The target was a DUF4242 domain-containing protein from Gammaproteobacteria incertae sedis.

Target sequence: MYVAIRHEISDSNAFWEKASSFVIPPDIKLLYSFPNQDGAKGNCLWEAESVAAVKKFVEGNLGQFSINEYYEVNPNNSIGIQ

Starting nanobody, numbered sequentially along the chain: QVQLQESGGGLVQPGGSLRLSCAASGSIGGILSTGWYRQDPGKGRELVALIYFYGGTDYAGSVKGRFTISRDNAKNTVYLEMSSLKPEDTAVYYCNAKLFGRGYPPKEFWGQGTQVTVSS

Predicted complex (target, then binder):
């Protein structure tokens, strides 16, 4: 399944430093990362078995630097996802 | 594959200034950050300065206020302006880039190093 995240980033240096150094567990996979121009917003797409698995990892590593919204993507009505 | 080429190192007197350059080439899409590290003989590399893709910067406490990192996106080049140089700044300076592409973990690339010597 696919999980989309919207990041509202309060501490950009800390967020992007952590994002460049964290170790992703094998049960989730980062597919896309779309930062905005000033680094204060980001959107990403994950492949995982659940929203909870992605949320646990992302909140544990990045939750102190951002407010994050998670939702399950509908792959059958998406464009660009196989 | 990213290649990083440092230049601008050399011998300078205490209180002097130098400008280091790091030119990036190759597959440079997706660079998350570029920075400078330095290494004394027999020691590990320590962070000096870092610039993120959006322009945010971080500095080691020992160089804050004396060193400035900047980026020229048109030349794919990152600069370290070093001023008020001290003998303690003597080291080999290495350029580093982290790429946050589609794959994980992020790839990390290093330059060959450039010597900075601050001595009377």
């Amino acid at each position: 399944m696919y999980v989309a995240i919207r990041h509202e980033i309060s501490d950009s240096n800390a967020f992007w430093e952590k994002a460049s150094s964290f170790v992703i567990p094998p049960d989730i996979k980062l597919l896309y990362s779309f930062p905005n121009q000033d680094g204060a917003k980001g959107n990403c797409l994950w492949e995982a078995e659940s929203v909870a698995a992605v949320k646990k990892f992302v909140e544990g590593n990045l939750g102190q630097f951002s407010i994050n919204e998670y939702y399950e993507v509908n792959p059958n009505n998406s464009i660009g996802i196989q | 594959q990213v290649q990083l080429q440092e230049s601008g190192g050399g011998l300078v007197q205490p209180g002097g200034s130098l400008r280091l350059s790091c030119a990036a080439s190759g597959s440079i899409g997706g660079i998350l950050s570029t920075g400078w590290y330095r290494q004394d003989p027999g020691k590990g590399r320590e962070l000096v300065a870092l610039i993120y893709f959006y322009g945010g910067t971080d500095y080691a406490g020992s160089v804050k206020g004396r060193f400035t990192i900047s980026r020229d996106n048109a030349k794919n080049t990152v600069y370290l302006e070093m001023s008020s140089l001290k003998p303690e700044d003597t080291a080999v300076y290495y350029c580093n880039a982290k790429l946050f592409g589609r794959g994980y973990p992020p790839k990390e690339f290093w330059g060959q190093g450039t010597q900075v010597t601050v001595s009377s």

All structures and outcomes described here were predicted by computation, and none was measured in the laboratory.

The first step, G56Y/K98N, lowered predicted affinity sharply and left no reliable binding pose. In the starting design, CDR2 residue G56 had only grazed target N13, while K98 in CDR3 had formed a salt bridge with target E17. Either the added bulk or the lost charge could have been responsible.

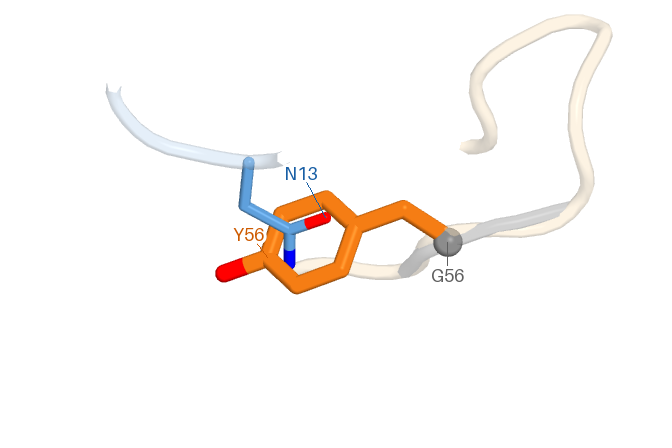
G56Y near target N13, with the variant laid onto the earlier pose; in the close-ups, old side chains are gray, new ones orange and target residues blue. Only one of the repeated predictions is pictured each time, with dashes for its possible hydrogen bonds; the text follows the consensus of the predictions, so the two can differ.

F53N, in CDR2, was expected to hurt badly. The phenylalanine had rested against target W16, P35 and G39, and the variant could not be placed with confidence. A small polar amide was probably a poor substitute for a ring on this largely nonpolar patch.

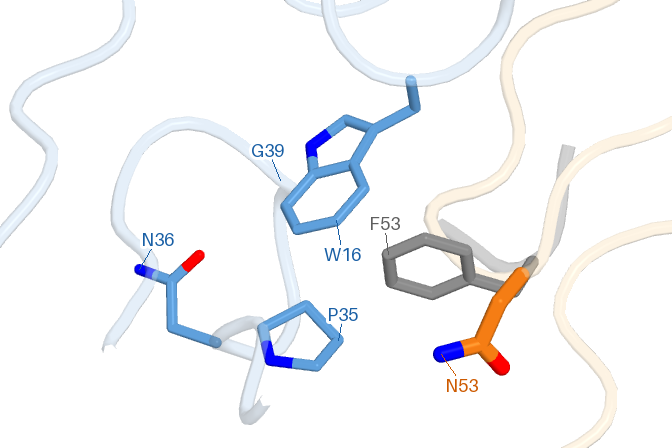
F53N with target W16, P35, N36 and G39.

K98R/P105N raised predicted affinity and became the baseline. R98 kept the salt bridge to target E17 and also packed against S20. Where proline had made no lasting contact, N105 hydrogen-bonded to the target backbone at I24. Elsewhere in CDR3, F100 gained target A19 and F22, P106 gained F22, and Y104 lost its packing on F22, I24 and L30. The gain could not be assigned to either swap alone.

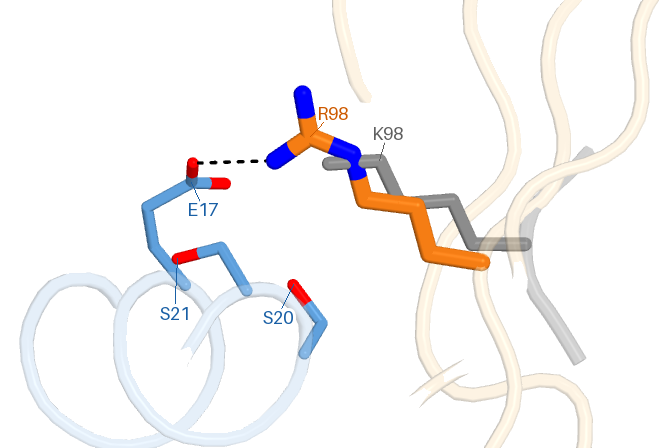
K98R with target E17, S20 and S21.

With L50S/G56S, predicted affinity fell far below the baseline, and no dependable pose emerged. These CDR2 residues had only brushed target E17 and N13, respectively, so lost contacts offered little explanation.

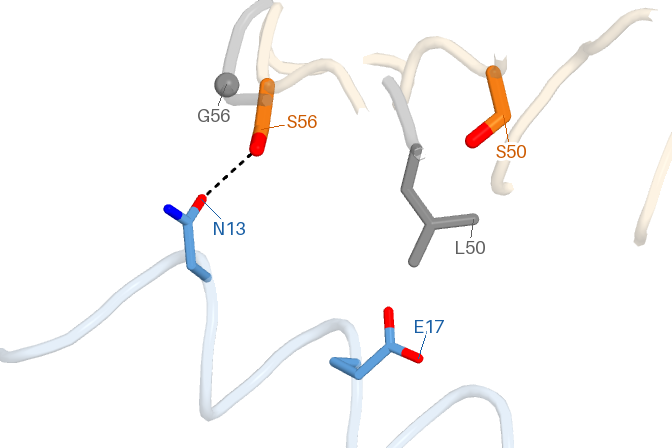
L50S/G56S with target N13 and E17.

G56Q alone was also expected to hurt severely, again leaving the pose uncertain. Since G56 hardly touched target N13, its value may have lain in the loop itself: glycine allows backbone angles and tight spaces that other residues tolerate poorly.

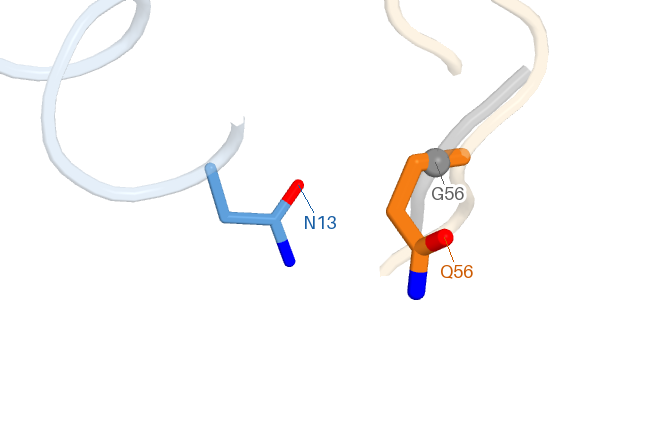
G56Q with target N13.

Y52W/Y54K gave much lower predicted affinity and no trustworthy pose. In CDR2, Y52 had packed on target N13, W16 and E17 and hydrogen-bonded to the N13 backbone. Y54 had packed on S12, W16, D38 and G39, with hydrogen bonds to the S12 and N13 backbone and the N13 side chain. Tryptophan may have crowded the first site, and a flexible lysine was unlikely to reproduce the fit at the second.

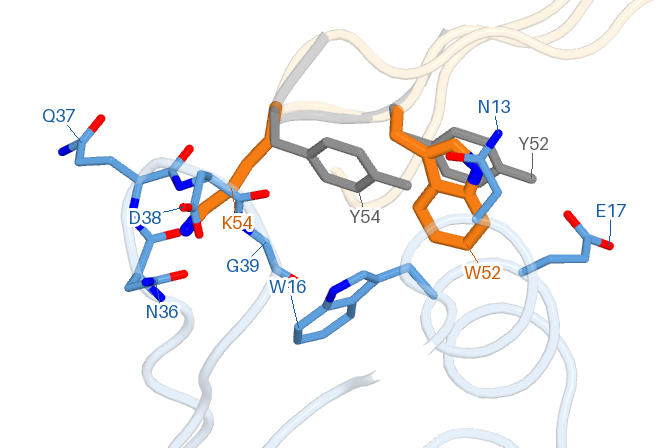
Y52W/Y54K laid onto the earlier pose, with target N13, W16, E17 and N36 to G39.

For L32Y/Y54L, the prediction was a steep drop in affinity, with the complex left unresolved. CDR1 residue L32 had sat against target W16 and S20, where a tyrosine might not have fitted. Leucine at 54 offered neither a ring nor a hydrogen-bonding side chain.

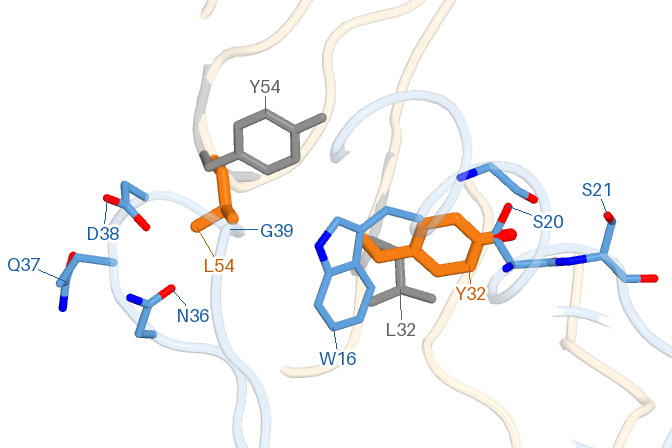
L32Y/Y54L laid onto the earlier pose, with target W16, E17, S20, S21 and N36 to G39.

S33V, in the binder's CDR1, was expected to help greatly and joined the baseline. Serine and valine both made only glancing contact with target S20, so the contacts did not explain the gain. The branched, nonpolar valine may have steadied the binder's own loops.

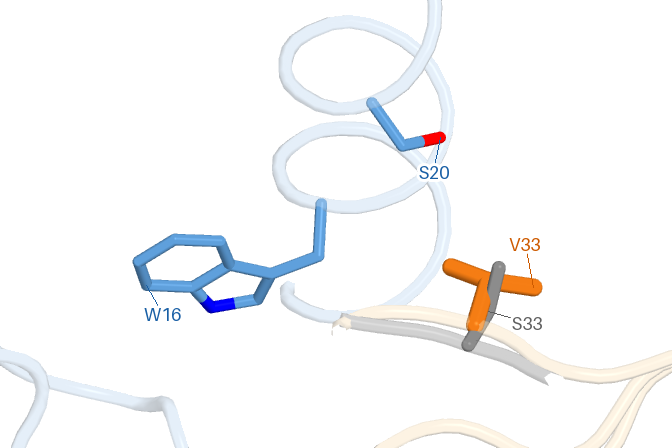
Binder S33V with target W16 and S20.

Predicted affinity was far lower after Y54F/L99V, which yielded no convincing pose. L99 in CDR3 had had no persistent target contact, whereas Y54F removed a hydroxyl from the residue bonded to target S12 and N13. That made Y54F the more obvious suspect, although a structural role for L99 remained possible.

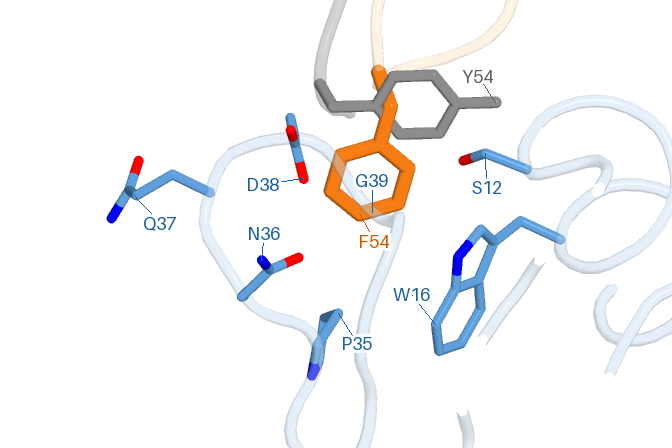
Y54F with target S12, W16 and P35 to G39.

Y52F/Y54F was likewise expected to hurt considerably. Both rings kept their packing but lost their hydrogen bonds to the target. Binder D58 also let go of target N13 and lay near the like-charged E17, and R98 lost its salt bridge. New packing of L50 on target E17 and F100 on S20 apparently did not compensate for the disrupted polar network.

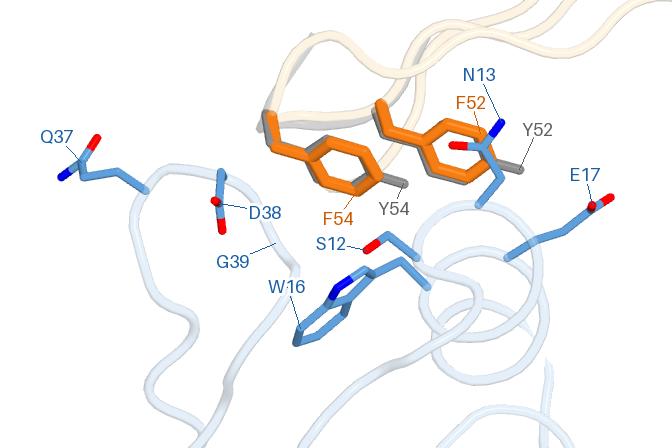
Y52F/Y54F with target S12, N13, W16, E17 and Q37 to G39.

Y54G/F100W brought a large fall in predicted affinity. Glycine gave up the tyrosine's packing and hydrogen bonds, merely skimming target Q37, D38 and G39. W100 touched the same target residues as F100 had: W16, A19, F22, L30 and S33. The contacts therefore pointed to position 54, though the tryptophan's own effect was not isolated.

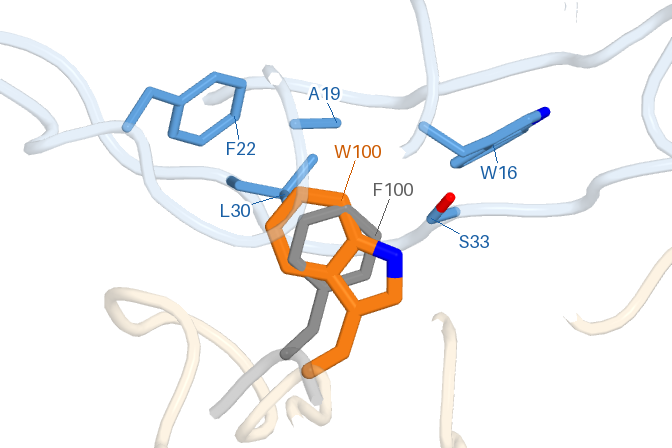
F100W with target W16, A19, F22, L30 and S33.

On its own, Y54F left predicted affinity much lower. The ring still packed on target S12, W16, D38 and G39, and on N13 as well, but the hydrogen bonds to S12 and N13 were gone. Because only a hydroxyl had been removed, this step suggested that the group was critical, consistent with every earlier replacement of Y54.

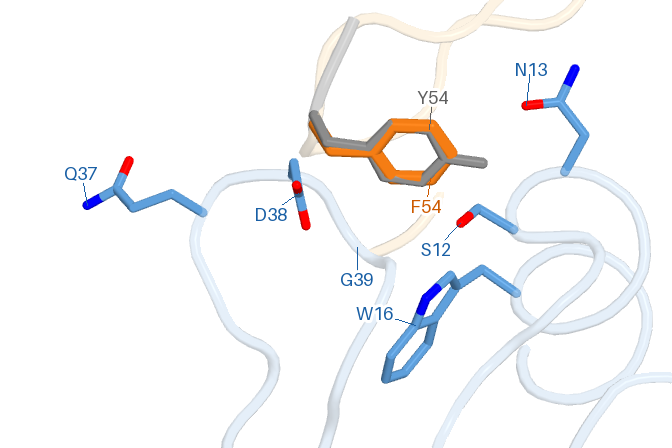
Y54F with target S12, N13, W16 and Q37 to G39.

The double reversion R98K/N105P was expected to hurt substantially. K98 still packed on target S20 but lacked the arginine's hydrogen bond to it and the salt bridge to E17. P105 lost the asparagine's packing on target V23 and its bond to the I24 backbone. The earlier pair of swaps thus still mattered with V33 present.

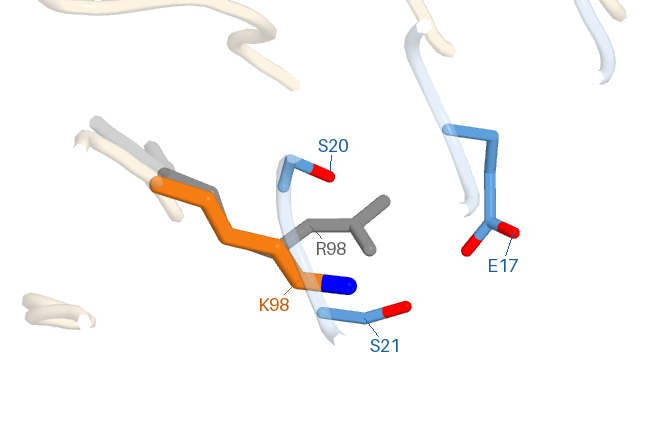
R98K with target E17, S20 and S21.

G56D/N105D sent predicted affinity far down, and no credible pose was found. Unlike asparagine, an aspartate side chain normally cannot donate a hydrogen bond, which may have cost the link to target I24. However, replacing G56 had already been damaging by itself, so the effect of D105 remained unclear.

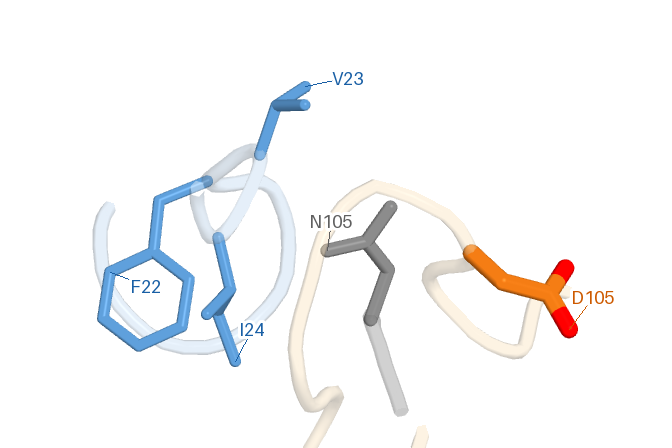
N105D laid onto the earlier pose, with target F22, V23 and I24.

Predicted affinity was also much lower with V33S/N105P. Neither restored residue held a steady target contact. Binder Y52 traded its hydrogen bond to the N13 backbone for one to target E17, Y104 regained target I24, and F100 and P106 lost target S33 and F22, respectively. R98 alone evidently could not preserve the baseline's advantage.

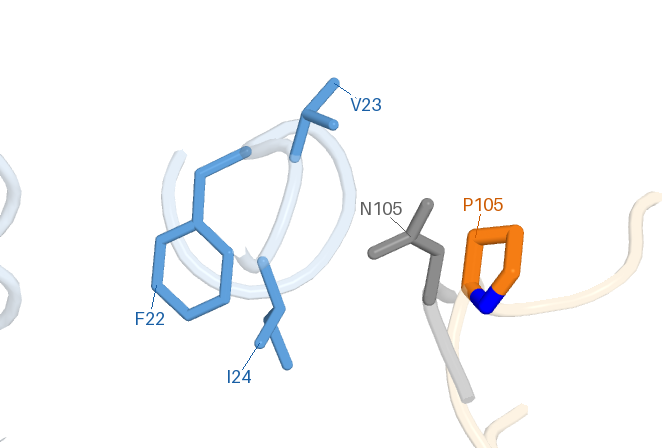
N105P with target F22, V23 and I24.

Y52N/F53N was expected to hurt heavily and produced no well-defined pose. It removed adjacent rings that had together covered target N13, W16, E17, P35 and G39. Since F53N alone had been damaging, the step said little about position 52.

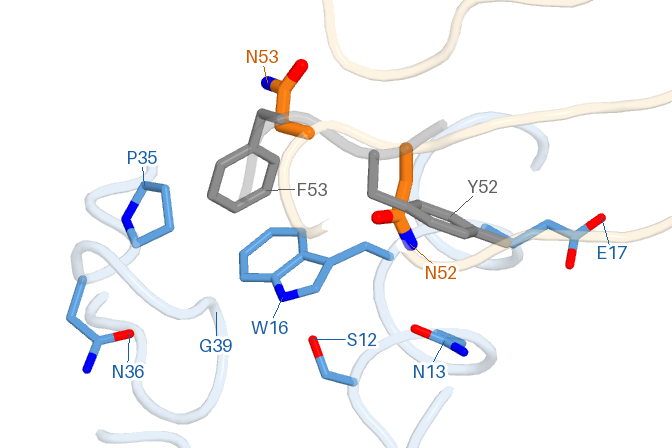
Y52N/F53N with target S12, N13, W16, E17, P35, N36 and G39.

Y52F/G101R gave higher predicted affinity and was carried forward. F52 lost the hydrogen bond to the target N13 backbone but kept its packing on N13, W16 and E17, suggesting that this hydroxyl, unlike that of Y54, was dispensable. In CDR3, G101 had made no stable contact and R101 only grazed target L30, but neighbouring R102 gained a hydrogen bond to the target backbone at I81. The benefit may have been indirect, and neither swap was tested alone.

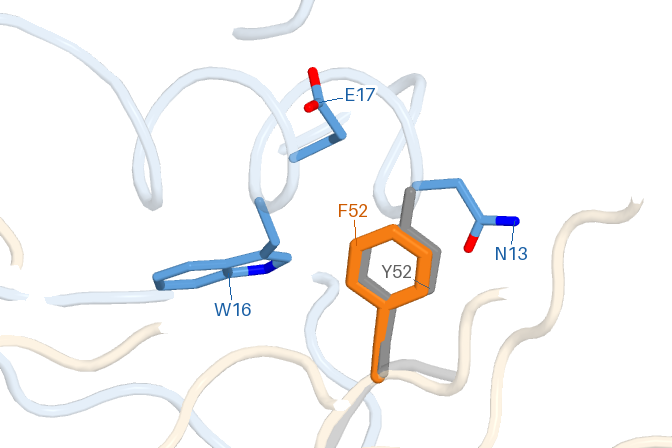
Y52F with target N13, W16 and E17.

The best design overall carried S33V/Y52F/K98R/G101R/P105N. Its interface was modelled with confidence, and its predicted affinity was far higher than that of the starting nanobody.

Final sequence: QVQLQESGGGLVQPGGSLRLSCAASGSIGGILVTGWYRQDPGKGRELVALIFFYGGTDYAGSVKGRFTISRDNAKNTVYLEMSSLKPEDTAVYYCNARLFRRGYNPKEFWGQGTQVTVSS

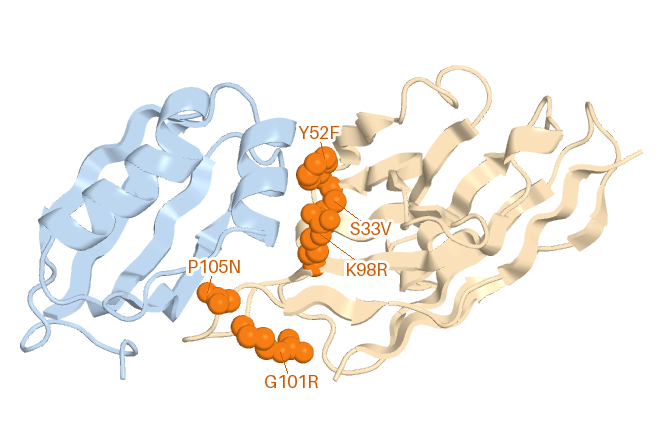
The final complex, with the target in pale blue, the binder in pale orange and side chains that differ from the start as orange spheres.

Taken together, the predictions favored a binder that surrounded target W16 with nonpolar side chains, namely L32 and aromatic rings at 52, 53 and 54, and met target N13 with hydrogen bonds from Y54, the T57 backbone and D58. Position 54 called for tyrosine specifically, whereas phenylalanine served at 52 and 53. Glycine at 56 and valine at binder position 33 were preferred despite minimal target contact.

In CDR3, the favored design placed F100 against target A19, F22, L30 and S33, and P106 against S20 and F22. Hydrogen bonds from R102, G103 and N105 reached the target backbone at I81, L30 and I24, respectively. Arginine at 98 and at 101 was favored only as part of paired swaps. In the final model R98 packed on target S20, and its earlier salt bridge was not among the contacts. The predictions argued against removing the Y54 hydroxyl, putting a small polar residue at 53, adding a side chain at 56, or undoing the gains in CDR1 and CDR3.